# Substitutions in a nanobody directed at a YybH family protein

The starting design was a nanobody of 118 residues, modelled against a YybH family protein from Alphaproteobacteria. All structures and binding effects here were computed, and experiments would be needed to confirm them.

Target sequence: MNAAQTPEELHQDLARAYGARDLDGLLALFEADATLVLQPGAFARGSGEIRTALAGFLQLGGVMAVETIEVVPAGDCALTRTFWSIAEAGETKLSAHGVEILHKGEDGRWRFLLDHPFGGDEQARP

Starting nanobody: QVQLQESGGGLVQAGGSLRLSCAASGSIYYGHIMGWYRQAPGKEREFVAAITYLGATKYADSVKGRFTISRDNAKNTVYLQMNSLKPEDTAVYYCAVKFVFSPDFGYWGQGTQVTVSS

Folding the sequences together gives this model.
């Protein structure tokens, strides 16, 4: 991991760790007390639950791409919006618009504090 | 929070066809995977087929070329077209839903019986 990370670099690290099937690397991108939204009303909170969810995510296989759409800084935090996809053999299997809250730690690294991988999709806002 | 209702099971002669349907209701959002599993008496439940929201499919080797999974996203319904049925296909067929971050299929229907007579 880079010592001086940006929100955009965090998103690229996510895609890279996914492609490498690096569960420890994926988990390291999250704060220890982070929240990952699994579906409406269901959350993974903290490293143990997030690890389980990420292991499930890796079972999809394929290659992940992440595009950073917007970064809105607020002190040591940022609101971010992304478009991400998973493709296999050149065919897109999944894609969504994510919404995230990132936190910049004292080590200068941005990590997910809250990640809602479908939070920017129209149906996610009933 | 997800409810699944299977239909279309029944009795059919070997070599025949059936079409199963599974309607999903409740808190269904993008990024889910729907699939079919089956369980014969005294055996473990086994994977049959799955389809993602975008239409990517996967099949068990035992059904490739005979079964086709499809979906209608407007109805949140998945279908399993079963052709060239064999007595070995006799089982209770279960519809299941997995959200992409869940390690397993977490929501299951009650099942529909498919019986293939020789």
């Amino acid at each position: 991991m880079n010592a001086a990370q940006t929100p955009e670099e965090l998103h690229q690290d996510l895609a890279r760790a996914y492609g490498a099937r690096d569960l420890d690397g994926l988990l390291a991108l999250f704060e220890a007390d982070a929240t990952l939204v699994l579906q409406p009303g269901a959350f993974a909170r903290g490293s143990g639950e997030i690890r389980t969810a990420l292991a499930g995510f890796l079972q999809l296989g394929g290659v992940m791409a992440v595009e950073t759409i917007e970064v809105v800084p607020a002190g040591d935090c940022a609101l971010t919006r992304t478009f991400w996809s998973i493709a296999e053999a050149g065919e897109t299997k999944l894609s969504a618009h994510g919404v995230e809250i990132l936190h910049k730690g004292e080590d200068g690294r941005w990590r997910f504090l809250l990640d809602h991988p479908f939070g920017g999709d129209e149906q996610a806002r009933p | 929070q997800v409810q699944l209702q299977e239909s279309g099971g029944g009795l059919v002669q070997a070599g025949g066809s059936l079409r199963l349907s599974c309607a999903a209701s409740g808190s269904i959002y993008y990024g889910h995977i729907m699939g079919w599993y089956r369980q014969a008496p005294g055996k473990e439940r086994e994977f049959v087929a799955a389809i993602t929201y975008l239409g990517a499919t996967k099949y068990a080797d035992s059904v490739k070329g005979r079964f086709t999974i499809s979906r209608d996203n407007a109805k949140n319904t998945v279908y399993l077209q079963m052709n060239s049925l064999k007595p070995e296909d006799t089982a209770v067929y279960y519809c299941a839903v997995k959200f992409v971050f869940s390690p397993d299929f977490g929501y299951w229907g009650q099942g529909t019986q498919v019986t293939v007579s020789s």

Numbering runs sequentially along each chain, not by an antibody scheme.

In CDR3, the binder's F101 sat among target L36, L38, A53, F57 and P117, while V100 touched target L60 and F118. Binder F99 lay against target Q39, to which Y107 hydrogen-bonded. In CDR2, L54 and A56 rested on the target strand spanning T92 to L94, and T52 bonded to the backbone of target K93. In CDR1, Y29 met target P40, and Y30 met target F118 and D121.

Each variant was made from, and compared with, the best design so far, called the incumbent. All substitutions were in the binder.

## 1. Y30→R

The predicted effect of Y30→R was that binding became stronger. The tyrosine had touched target F118 and D121, whereas arginine kept only D121. Its positive charge may have suited that acidic neighbour. Binder Y29 also gained contacts with target V37, L38 and H116. This variant became the incumbent.

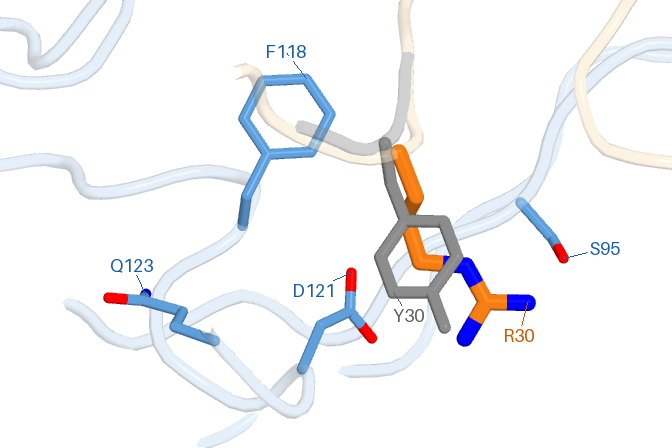
Y30→R near target S95, F118, D121 and Q123, with the old side chain gray, the new one orange and target residues blue. In every panel, a dashed line is a polar contact in that particular model; the text follows the consensus of the predictions, so the two can differ.

## 2. T57→N/F101→I

With T57→N/F101→I in place, predicted binding fell. Position 57 in CDR2 gave up only a marginal touch on target E91. Isoleucine at 101 kept target L36, F57, P117 and F118 but lost L38 and A53. The smaller side chain probably filled this hydrophobic pocket less well, though neither substitution was tested alone. The pair was dropped.

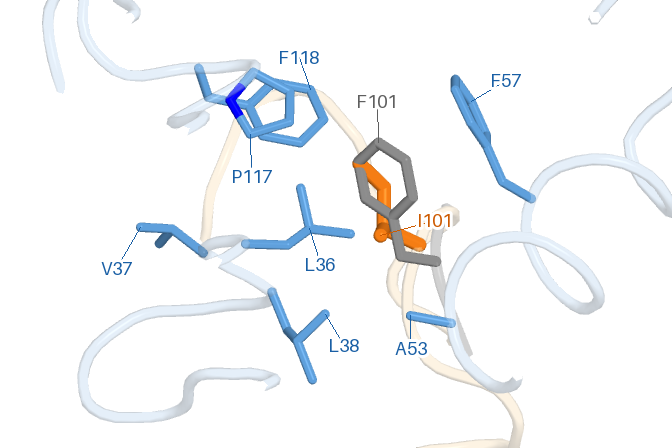
F101→I among target L36, L38, A53, F57, P117 and F118.

## 3. F101→D

When F101→D was introduced into the incumbent, modelled binding was greatly weakened. The variant had no reliable docking position, so its contacts could not be read. Replacing a ring surrounded by nonpolar residues with a short, charged group would plausibly both empty the pocket and bury a charge. F101 stayed.

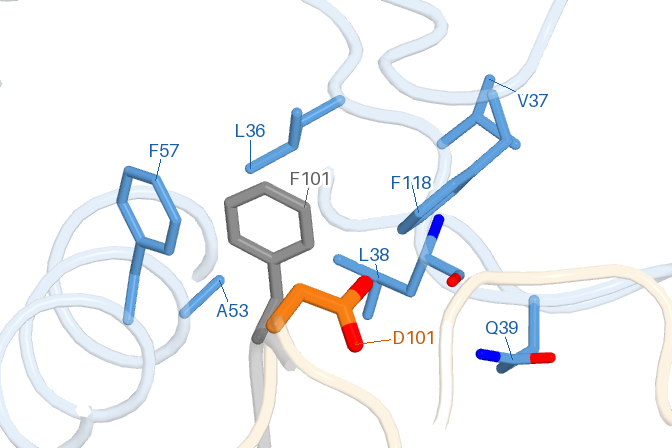
F101→D, laid onto the earlier design's pose, near target L36, L38, A53, F57 and F118.

## 4. R30→F

Per the model, R30→F probably impaired recognition of the target. Phenylalanine reached target E122 and Q123 as well as D121, but a nonpolar ring seems a poor partner for that polar, acidic stretch. The backbone hydrogen bond between binder V100 and target F57 also disappeared. Arginine was retained.

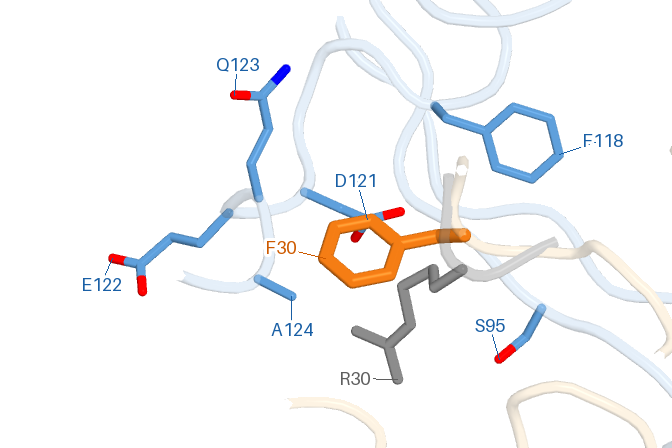
R30→F near target F118, D121, E122 and Q123.

## 5. I28→L/F99→W

The expected effect of I28→L/F99→W was that binding became neither stronger nor weaker. Position 28 lost a faint contact with target P40. Tryptophan at 99 kept target Q39, added L38 and F118, and hydrogen-bonded to the L38 backbone. However, binder S27 left target P40, and Y29 left target V37 and L38, so gains and losses may have cancelled. The incumbent stood.

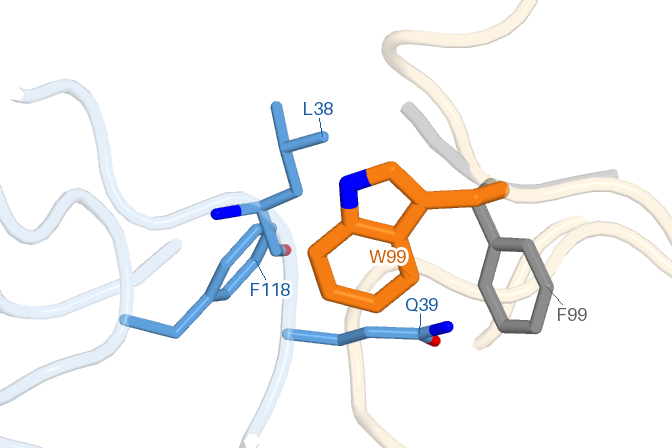
F99→W beside target L38, Q39 and F118.

## 6. T52→P

With T52→P in place, computed binding fell. The binder's threonine had rested on target K93 and L94 and hydrogen-bonded to the K93 backbone. Proline only grazed K93. It has no hydroxyl or backbone NH to donate a bond, which probably loosened the hold of CDR2 on this strand. Threonine stayed.

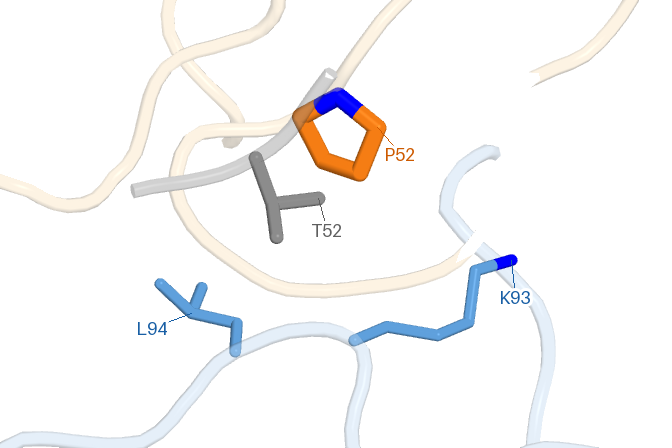
Binder T52→P beside target K93 and L94.

## 7. Y29→F

When Y29→F was introduced, predicted binding was essentially unchanged. Removing the hydroxyl left the ring on target Q39 and F118 but cost contacts with V37, L38, P40, H116 and Q123. New contacts, including a hydrogen bond from binder H32 to target Q39, may have compensated. The substitution was not kept.

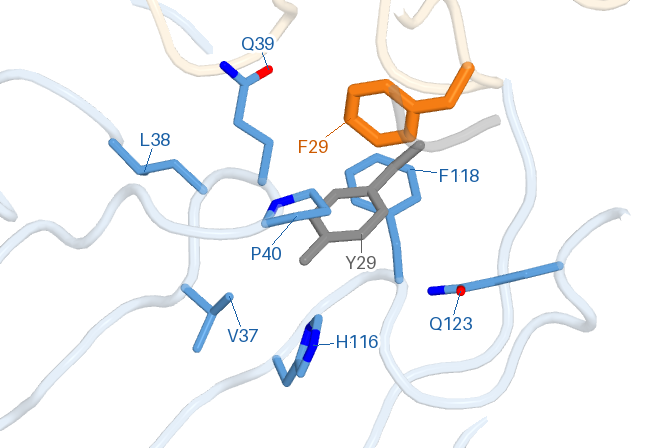
Y29→F near target V37, L38, Q39, P40, H116, F118 and Q123.

## 8. L54→E

Per the model, L54→E probably enhanced recognition of the target. In the incumbent, leucine had leaned on target L94. Glutamate lay along T92, K93 and L94 and hydrogen-bonded to both the backbone and side chain of S95. This strand appeared to favor a residue that could pack and also accept hydrogen bonds. Binder R30 gained its own bond to the target S95 backbone, and the variant became the incumbent.

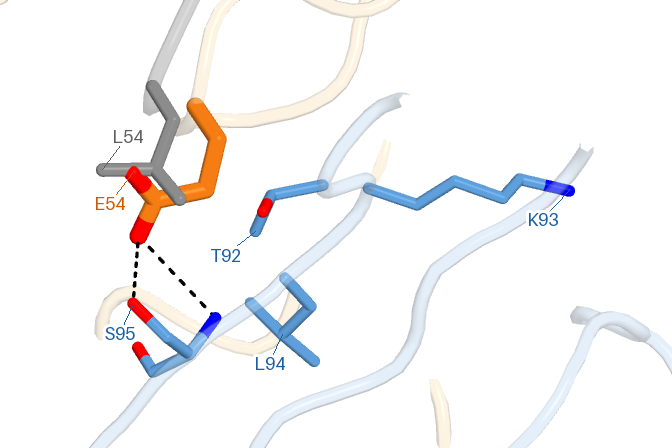
L54→E along target T92, K93, L94 and S95.

## 9. F99→N/P103→L

The predicted effect of F99→N/P103→L was that binding became stronger. Phenylalanine had simply rested against target Q39, whereas the asparagine amide hydrogen-bonded to Q39 and to the L38 backbone. Binder H32 also bonded to Q39.

At 103, proline had only brushed the target helix. Leucine settled on its A55 and G56 and bonded through its own backbone to Q59. Either substitution could have supplied the gain, and both were carried forward.

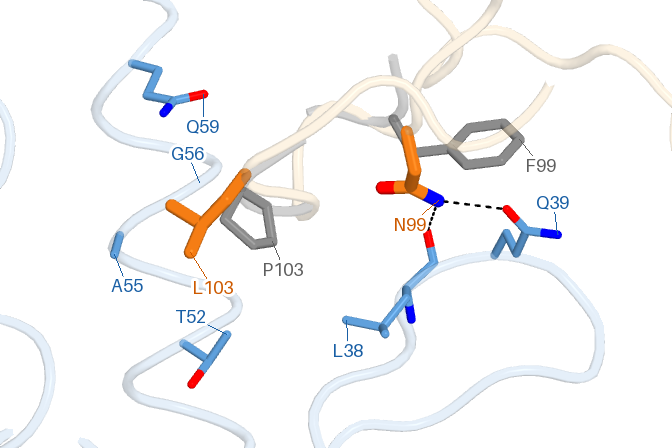
F99→N and P103→L near target L38, Q39, A55, G56 and Q59.

## 10. G31→S/S102→A

With G31→S/S102→A in place, predicted binding rose. Serine at 31 made steady contact with target F118, which glycine had hardly reached. Alanine at 102, like the serine before it, only skimmed target G56 and Q59. The clearer contact change was at 31, but the two contributions were not separated. This variant became the incumbent.

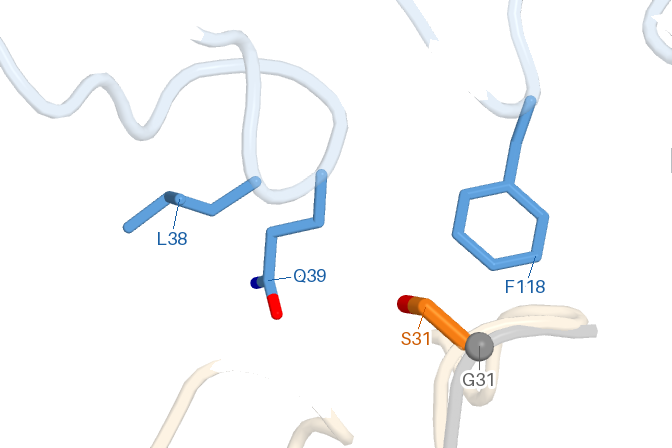
G31→S near target L38, Q39 and F118.

## 11. Y53→K/L103→F

When Y53→K/L103→F was introduced, modelled binding was greatly weakened. Lysine at 53 gained contact with target L94 and a bond to the S95 backbone, while binder R30 lost its bond to that backbone. Both R30 and S31 left target F118. Phenylalanine at 103 kept target A55 and the Q59 bond but lost target T52. Lysine may have displaced R30, or the ring may have fitted the helix poorly. Neither substitution was kept.

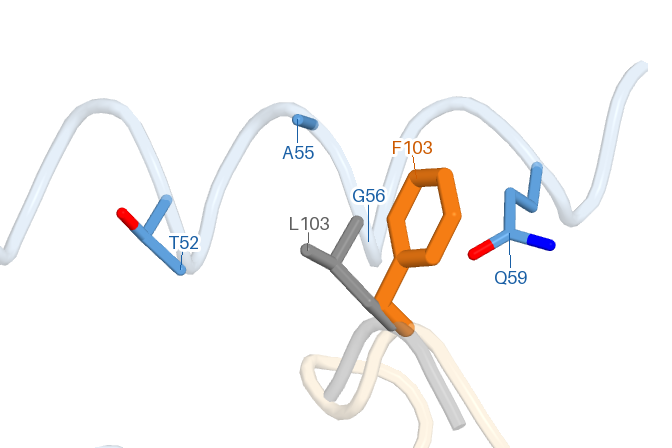
L103→F against target T52, A55, G56 and Q59.

## 12. H32→L

Per the model, H32→L probably impaired recognition of the target. Histidine had hydrogen-bonded to target Q39, which leucine scarcely touched. No other contact changed, so the loss of this polar pairing was the likely cause. Histidine stayed.

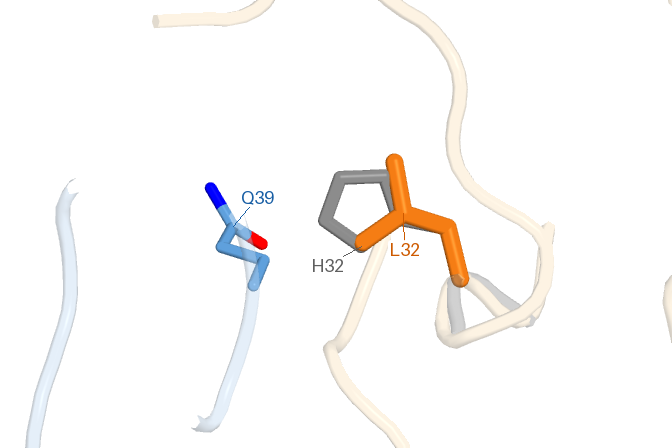
H32→L beside target Q39.

## 13. A102→R/L103→Y

The computed effect of A102→R/L103→Y was that binding became much weaker. Arginine at 102 reached target L38, bringing a charged side chain up to a nonpolar residue. Tyrosine at 103 touched target G56 and Q59 but lost target T52, A55 and the hydrogen bond to Q59. The added bulk may have suited this helix poorly. The incumbent stood.

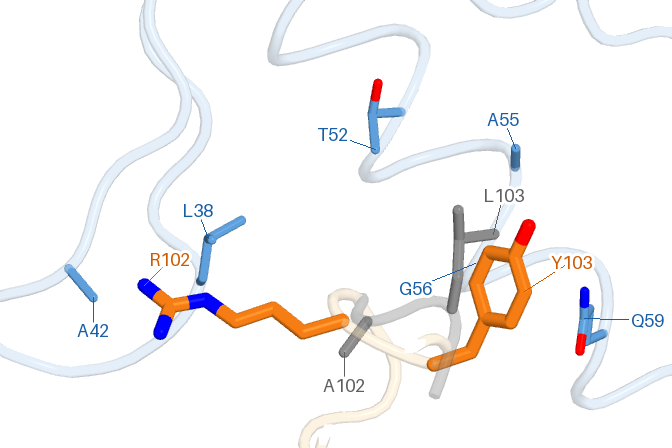
A102→R and L103→Y near target L38, T52, A55, G56 and Q59.

## 14. A56→D/F101→I

With A56→D/F101→I in place, computed binding fell sharply, and the variant could not be placed reliably. Binder A56 had rested on target K93, and F101 had occupied the hydrophobic pocket. Variant 2 had still docked with isoleucine at 101, so aspartate may have added to the damage, although the backgrounds differed. Both substitutions were discarded.

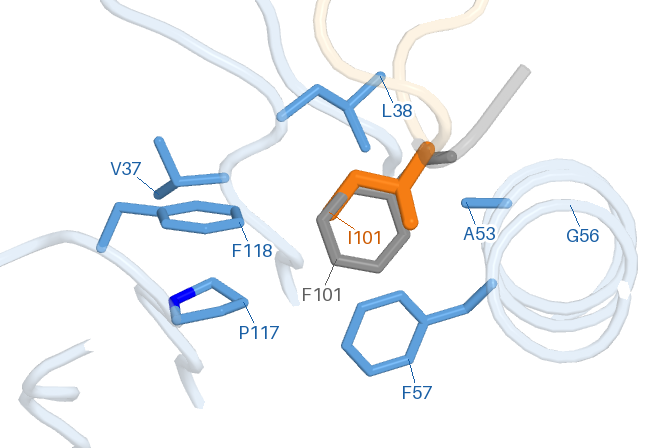
F101→I near target L38, A53, F57, P117 and F118.

## 15. R30→T/N99→I

When R30→T/N99→I was introduced, predicted binding was greatly weakened. Threonine at 30 touched only target Q123, giving up F118, D121 and the S95 backbone bond. Isoleucine at 99 could not reproduce asparagine's bonds to target L38 and Q39. Binder E54 also lost its bond to the target S95 backbone. These combined polar losses plausibly explained the decline, and the pair was dropped.

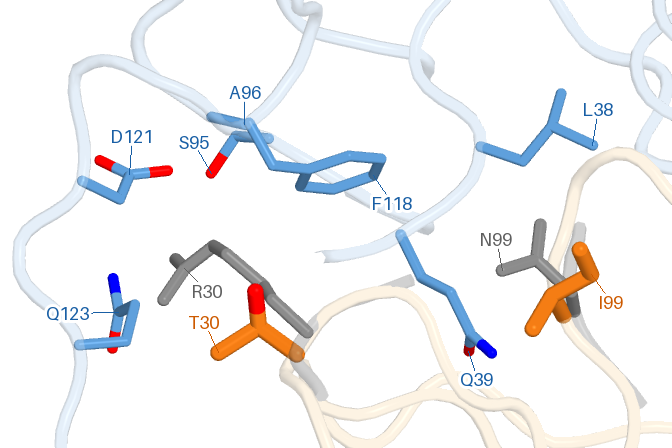
R30→T and N99→I near target L38, Q39, S95, F118, D121 and Q123.

## The final design

Variant 10 was the best overall, carrying Y30→R/G31→S/L54→E/F99→N/S102→A/P103→L. Its interface was modelled with confidence, and it was predicted to bind far better than the starting design.

Final nanobody: QVQLQESGGGLVQAGGSLRLSCAASGSIYRSHIMGWYRQAPGKEREFVAAITYEGATKYADSVKGRFTISRDNAKNTVYLQMNSLKPEDTAVYYCAVKNVFALDFGYWGQGTQVTVSS

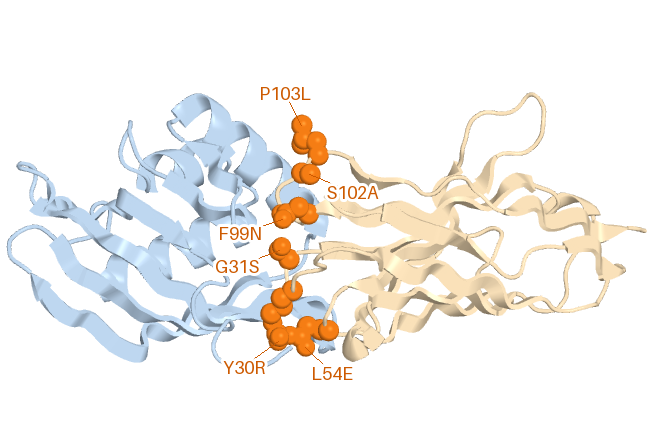
The final complex, with the target pale blue, the binder pale orange and side chains that differ from the start as orange spheres.

## What the target wanted from a binder

The predictions favored a hydrophobic anchor flanked by hydrogen bonds. The anchor was binder F101, in the pocket formed by target L36, L38, A53, F57 and P117, with V100 alongside bonding to the target F57 backbone. Around target Q39, they favored polar partners such as H32 and N99. Along target K93 to S95, they favored binder T52 and E54, with the long, basic R30 spanning from target S95 to D121.

With less certainty, because they arrived in pairs, the predictions also favored serine at 31 against target F118, a small residue at 102, and leucine at 103 against the helix.

On their own, aspartate at 101, proline at 52, leucine at 32 and phenylalanine at 30 were predicted to weaken binding. Isoleucine at 99 or 101, aromatic rings at 103, threonine at 30, and charges at 53, 56 or 102 appeared only in losing pairs, so they warranted caution without individual blame.